User: My target is a Campylobacter thioesterase superfamily protein: MRVFKMRVEFYDVDSMEVAWHGNYVKFIEAARCAFLREVGYTYDDMKKDGFAYPIVKMDFKFIHPAFFGDELDVEVALLECDTFLKFSYKIKNAQSGKLLCKATTSQVCVEIDGLKTCFILPEVARKRLEKERG

My starting minibinder is: MRLLTEEEGLDELMRRLMKVDPPFFRRNYRRVMESGDAMYLIELIQDYIDEHPEEAPKAKAAARRLAARYQGVRAASQ

Co-folded model of the target and the binder:
Amino acid sequence: MRVFKMRVEFYDVDSMEVAWHGNYVKFIEAARCAFLREVGYTYDDMKKDGFAYPIVKMDFKFIHPAFFGDELDVEVALLECDTFLKFSYKIKNAQSGKLLCKATTSQVCVEIDGLKTCFILPEVARKRLEKERG
Amino acid sequence: MRLLTEEEGLDELMRRLMKVDPPFFRRNYRRVMESGDAMYLIELIQDYIDEHPEEAPKAKAAARRLAARYQGVRAASQ
């Protein structure tokens, strides 16, 4: 598990200064990209290996609102790197520690050449990621 | 050697998975094959693993054994 900090900006909120649901996709994507950078196996590295990892499922549970100006701790855990590339997320208010949102994402490996869907992640990806699970 | 097509890959993986949990994968065989979609099967496997974590190693092994014949990528590991 790794934690990434973010701030709710004016362009993330509606007229009530509450973060709009769609912006949670951006929050978790930024956190997932930061996770992969810290691991040292980014989407660019995956692409150089010949693979893309499209998102195929996202689940969100919105528990409490985030407001303009809130500082967020986004906790990211790698749950699965065999059949899916699966992450879990907890978004907390950084000051209060209050849980605001829970999410999961699932990605599938696709060979860039021919766009063939893989039933299992390639060995190079699994070897780089499996020790980062949990 | 020729790689399996997506349809052939679906069939081969389902046959291997039937050795893991015959009732579950037999009753899903027709729907998987009618879908013609590797994504459908991958999601089915993930749902199965989530409900049957003790069988996960066997299900993953089935996918790994298929990989060389279906995916064609040695994952640059080689």
């Amino acid at each position: 598990m790794r934690v990434f900090k973010m701030r709710v900006e004016f362009y993330d909120v509606d007229s009530m200064e509450v973060a709009w649901h769609g912006n949670y996709v951006k929050f978790i994507e930024a956190a997932r990209c930061a996770f992969l950078r810290e691991v040292g196996y980014t989407y660019d590295d995956m692409k150089k290996d010949g693979f893309a990892y499209p998102i195929v499922k996202m689940d969100f549970k919105f528990i409490h609102p985030a407001f303009f100006g809130d500082e967020l701790d986004v906790e990211v855990a790698l749950l699965e790197c065999d059949t899916f590339l699966k992450f879990s997320y907890k978004i907390k208010n950084a000051q209060s520690g209050k849980l605001l949102c829970k999410a999961t994402t699932s990605q599938v490996c696709v060979e860039i050449d021919g766009l063939k869907t893989c039933f299992i992640l390639p060995e190079v990806a699994r070897k780089r990621l499996e020790k980062e699970r949990g | 050697m020729r790689l399996l097509t997506e349809e052939e890959g679906l069939d081969e993986l389902m046959r291997r998975l039937m050795k893991v949990d015959p009732p579950f994968f037999r009753r899903n065989y027709r729907r998987v094959m009618e879908s013609g979609d590797a994504m459908y099967l991958i999601e089915l496997i993930q749902d199965y693993i989530d409900e049957h974590p003790e069988e996960a190693p066997k299900a993953k092994a089935a996918a790994r054994r298929l990989a060389a014949r279906y995916q064609g990528v040695r994952a640059a590991s080689q």

Where does it sit?

Model: Mainly through helices 3 and 4, it covers target strand residues V56, F84 and V108 and the target loop from K116 to I120. All structures here are computed, and each swap's effect is inferred from the predicted interface, not measured.

User: Binder Y70, in helix 4, touches target K116 and F119 and hydrogen-bonds with K116 and T117. Does Y70V weaken or strengthen the grip?

Model: It weakens the predicted grip, so the start remains the incumbent, our best design so far. No reliable pose emerges; valine probably cannot match tyrosine's reach or side-chain hydrogen bonding.

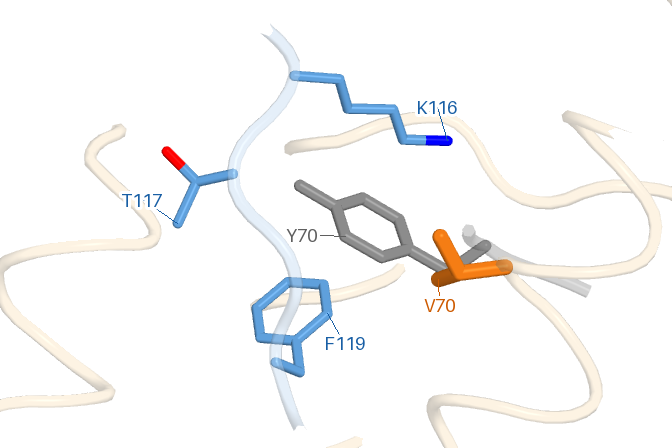
Y70V beside target K116, T117 and F119, with the old side chain gray, the new orange and target residues blue. Dashes in these pictures mark polar contacts in a single prediction; the text counts only contacts that most of the models share.

User: Binder L66, in helix 4, rests against target F119. Is the L66A design a poorer binder?

Model: No, it is predicted to be far better and becomes the incumbent. A66 still touches F119, but the pose shifts: binder Q46, D50 and A67 gain target S106, K57 and I120 respectively, while some loop contacts disappear. The smaller side chain may let the helices settle differently.

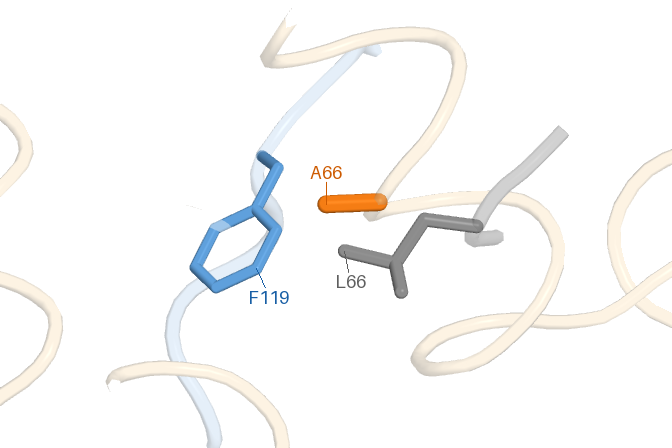
L66A beside target F119.

User: In helix 4, K60 salt-bridges target E80, while Q71 touches target C118 and hydrogen-bonds to the F119 and I120 backbone. Would K60R with Q71L be a step backward?

Model: Yes, predicted binding worsens greatly, with no dependable pose. Leucine cannot make glutamine's side-chain hydrogen bonds, though either swap could contribute.

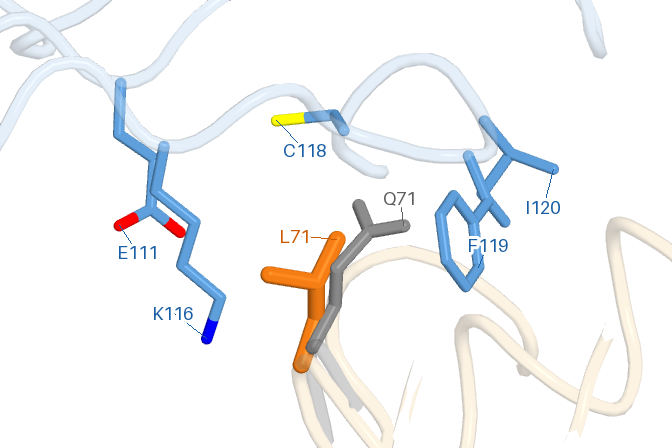
Q71L laid onto the earlier pose, near target C118, F119 and I120.

User: Binder L13, in helix 1, contacts target F119; loop residue A76 has no steady partner. How would L13F with A76Y change the interaction?

Model: It would weaken it sharply, by prediction. The binder's placement becomes uncertain, so contacts cannot tell us which larger side chain is responsible.

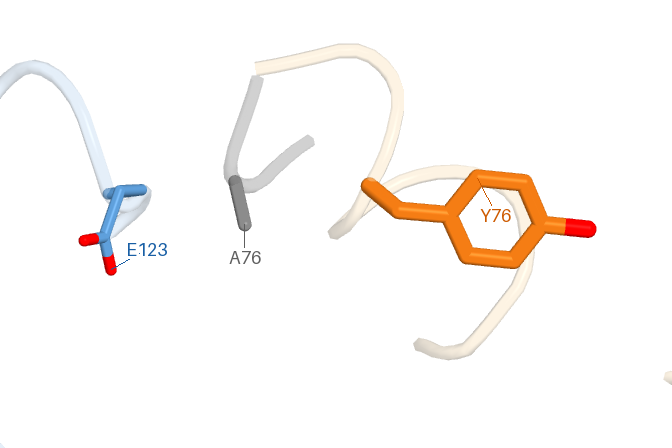
A76Y near target E123.

User: Binder Q46, in helix 3, touches target F84 and hydrogen-bonds to S106. Does Q46L loosen or tighten the grip?

Model: Neither: the modelled grip is essentially unchanged, and the incumbent stays. Leucine meets target V56 and F84, perhaps offsetting the lost hydrogen bond with nonpolar contact.

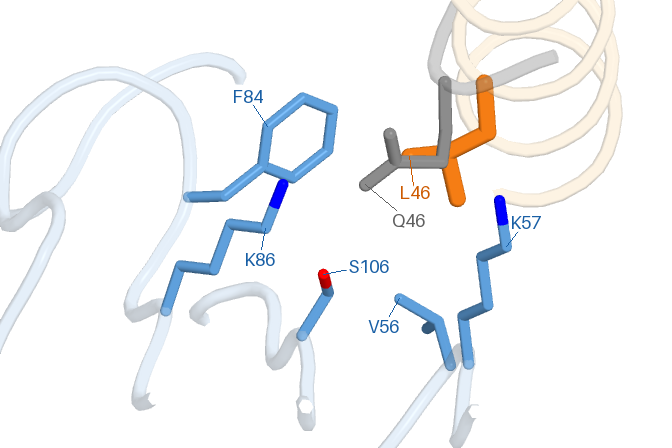
Q46L among target V56, F84 and S106.

User: Binder I42, in helix 3, lies against target F84, V108 and F119; loop residue R74 has no lasting contact. Is I42M with R74D poorer than the incumbent?

Model: No, it is a better predicted binder, and both swaps carry forward. M42 keeps the same partners, binder I45 gains target F84, and D74 stays unengaged. Flexible methionine may fit this hydrophobic patch better, but its effect is not isolated.

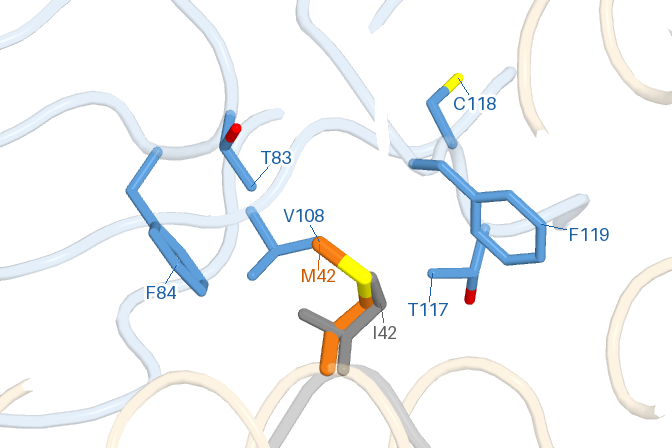
I42M among target F84, V108 and F119.

User: Would M42E, at that same patch, be a step backward?

Model: Yes, computed binding worsens markedly. Glutamate retains target V108 and F119 but loses F84. Burying a charge among nonpolar groups is probably costly.

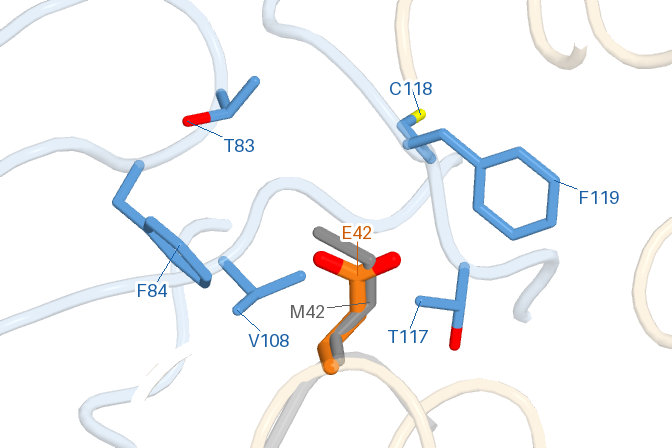
M42E among target F84, V108 and F119.

User: Binder L13 contacts target F119, while A63, in helix 4, grazes target T83, F119 and I120. How would L13Q with A63D change the interaction?

Model: It is expected to weaken it severely. No trustworthy pose remains. Both swaps put polar groups near F119, a plausible penalty that cannot be assigned to either alone.

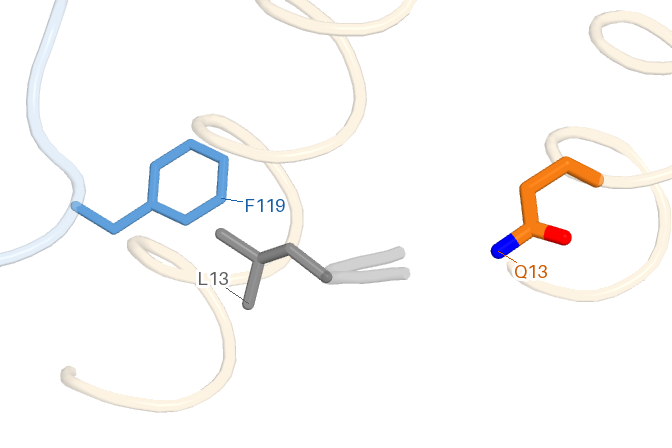
L13Q laid onto the earlier pose, beside target F119.

User: Binder K60 pairs with target E80, and Y70 holds target K116, T117 and F119. Does K60R with Y70R weaken or strengthen the grip?

Model: It greatly weakens the predicted grip. R60 keeps the salt bridge and R70 still reaches the loop, but the pose shifts and binder Q71 loses its contacts. Repulsion between R70 and target K116 may contribute.

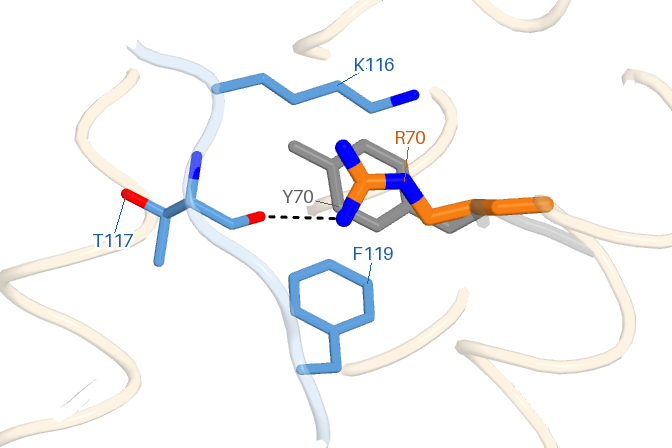
Y70R beside target K116, T117 and F119.

User: Binder M42 meets target F84, V108 and F119; Q46 meets target K57, F84 and S106. Is M42Y with Q46F a poorer binder?

Model: Yes, far poorer in the prediction. Y42 adds target T117 and a hydrogen bond to F119's backbone; F46 adds target V56 but drops the S106 hydrogen bond. Binder E43, I45 and Y70 lose interactions, suggesting that the rings together crowd the interface.

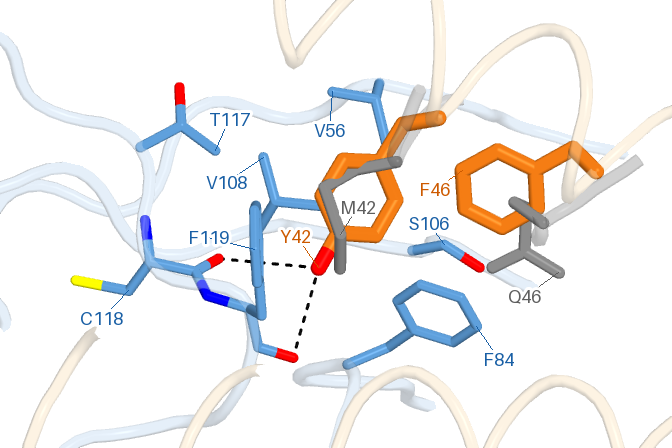
M42Y and Q46F among target V56, F84, S106 and F119.

User: Binder L10, in helix 1, only brushes target F119, and Q46 still hydrogen-bonds to target S106. Would L10I with Q46L be a step backward?

Model: No, a predicted step forward, giving a new incumbent. I10 remains peripheral, and L46 rests on target K57, F84 and S106. Since Q46L alone is neutral in an earlier design, L10I or the changed background may matter; the contacts do not settle it.

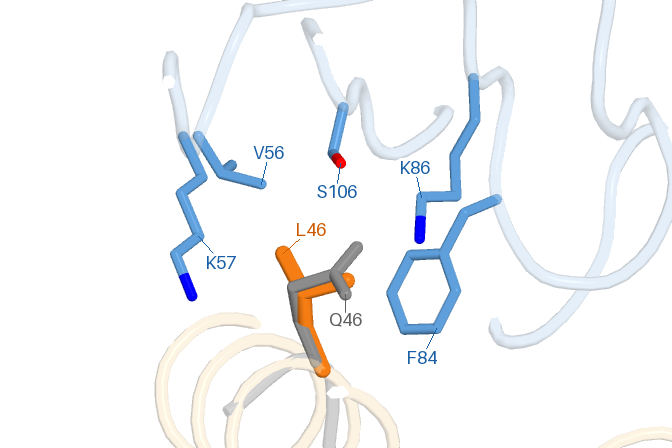
Q46L among target K57, F84 and S106.

User: Binder A63 skims target T83, F119 and I120. How would A63Y change the interaction?

Model: It would greatly weaken the modelled interaction. Tyrosine presses on target T83 and I120, binder K60 trades target E80 for D82, and binder M39 loses target T117. The ring may be too large here.

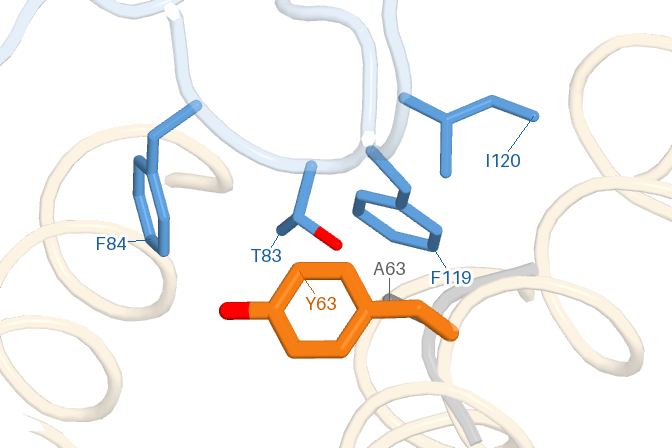
A63Y near target T83, F119 and I120.

User: Binder loop residue D74 has no steady partner. Does D74S weaken or strengthen the grip?

Model: Neither, by prediction, so D74 stays. Serine is similarly unengaged, which probably explains the indifference.

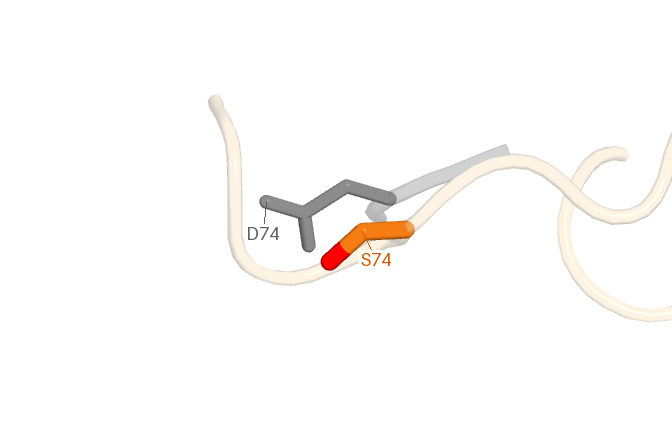
D74S, with no target residue close enough to draw.

User: In helix 4, K58 makes no stable contact, and A63 lightly touches target T83, F119 and I120. Is K58R with A63I poorer than the incumbent?

Model: No, it is predicted to be equivalent, and neither swap is kept. R58 remains free, while I63 meets target T83 and F119. Moderate nonpolar bulk seems tolerated.

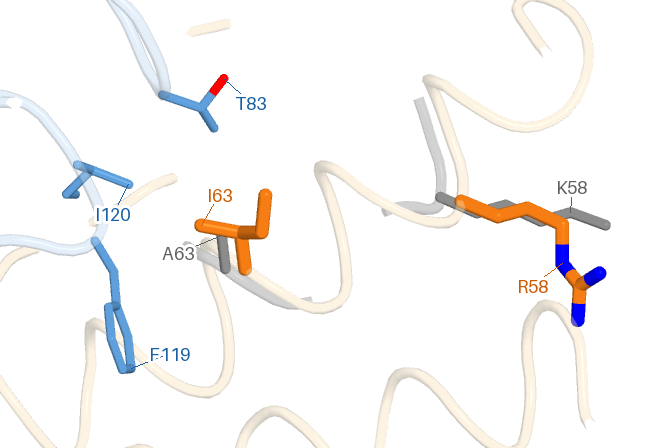
A63I and K58R, with target T83, F119 and I120.

User: Binder M39, in helix 3, contacts target V108 and T117; Q71 bonds to the target's F119 and I120 backbone. Would M39H with Q71I be a step backward?

Model: Yes, predicted binding falls steeply. H39 only grazes the target, and I71 keeps target C118 without the hydrogen bonds. Either loss could matter.

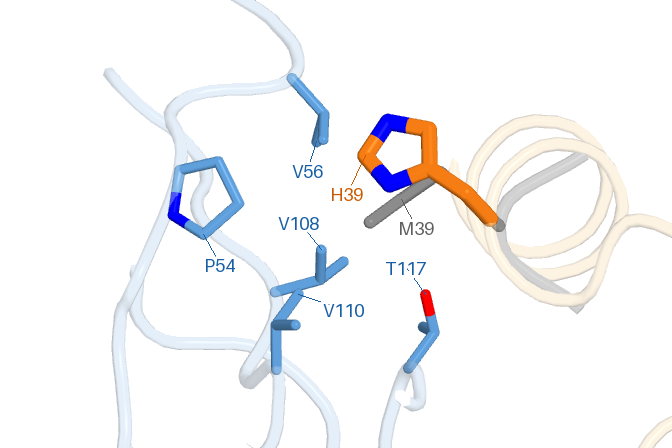
M39H near target P54, V56, V108 and T117.

User: How would Q71W alone, replacing that same backbone-bonding glutamine, change the interaction?

Model: It would weaken the computed interaction. Tryptophan touches target F51, K116, C118, I120 and P122, but glutamine's hydrogen bonds vanish, as does binder Y70's bond to target T117. Broader contact apparently cannot replace them.

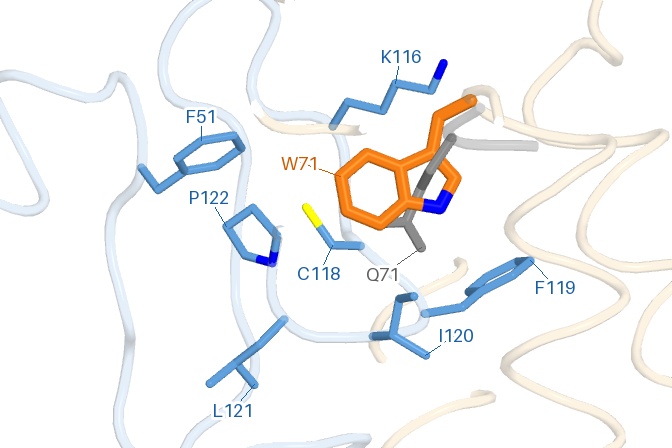
Q71W among target F51, K116, C118, I120 and P122.

User: Which design is best overall?

Model: The one carrying L10I, I42M, Q46L, L66A and R74D, predicted to bind far better than the start: MRLLTEEEGIDELMRRLMKVDPPFFRRNYRRVMESGDAMYLMELILDYIDEHPEEAPKAKAAARRAAARYQGVDAASQ

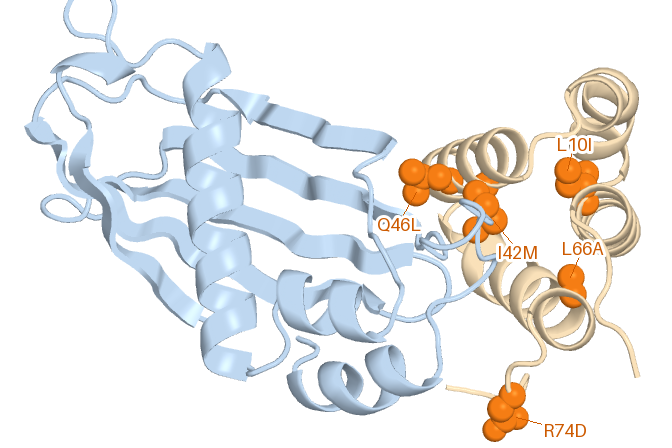
The final complex, with the target pale blue, the binder pale orange and side chains differing from the start as orange spheres.

User: What does this target want from a binder?

Model: The predictions favor nonpolar coverage of target F84, V108 and F119, supplied by binder L13, M39, M42 and L46, although glutamine also serves at 46. They favor small alanine at 66, with Y70 and Q71 hydrogen-bonding to the target loop's backbone. Salt bridges accompany these, from binder D47 and D50 to target K57 and from binder K60 to target E80, though their value is not isolated.

They disfavor negative charge at binder position 42, a large ring at 63, and replacing Y70 or Q71. Paired swaps also caution against rings at both 42 and 46, or polar groups at both 13 and 63.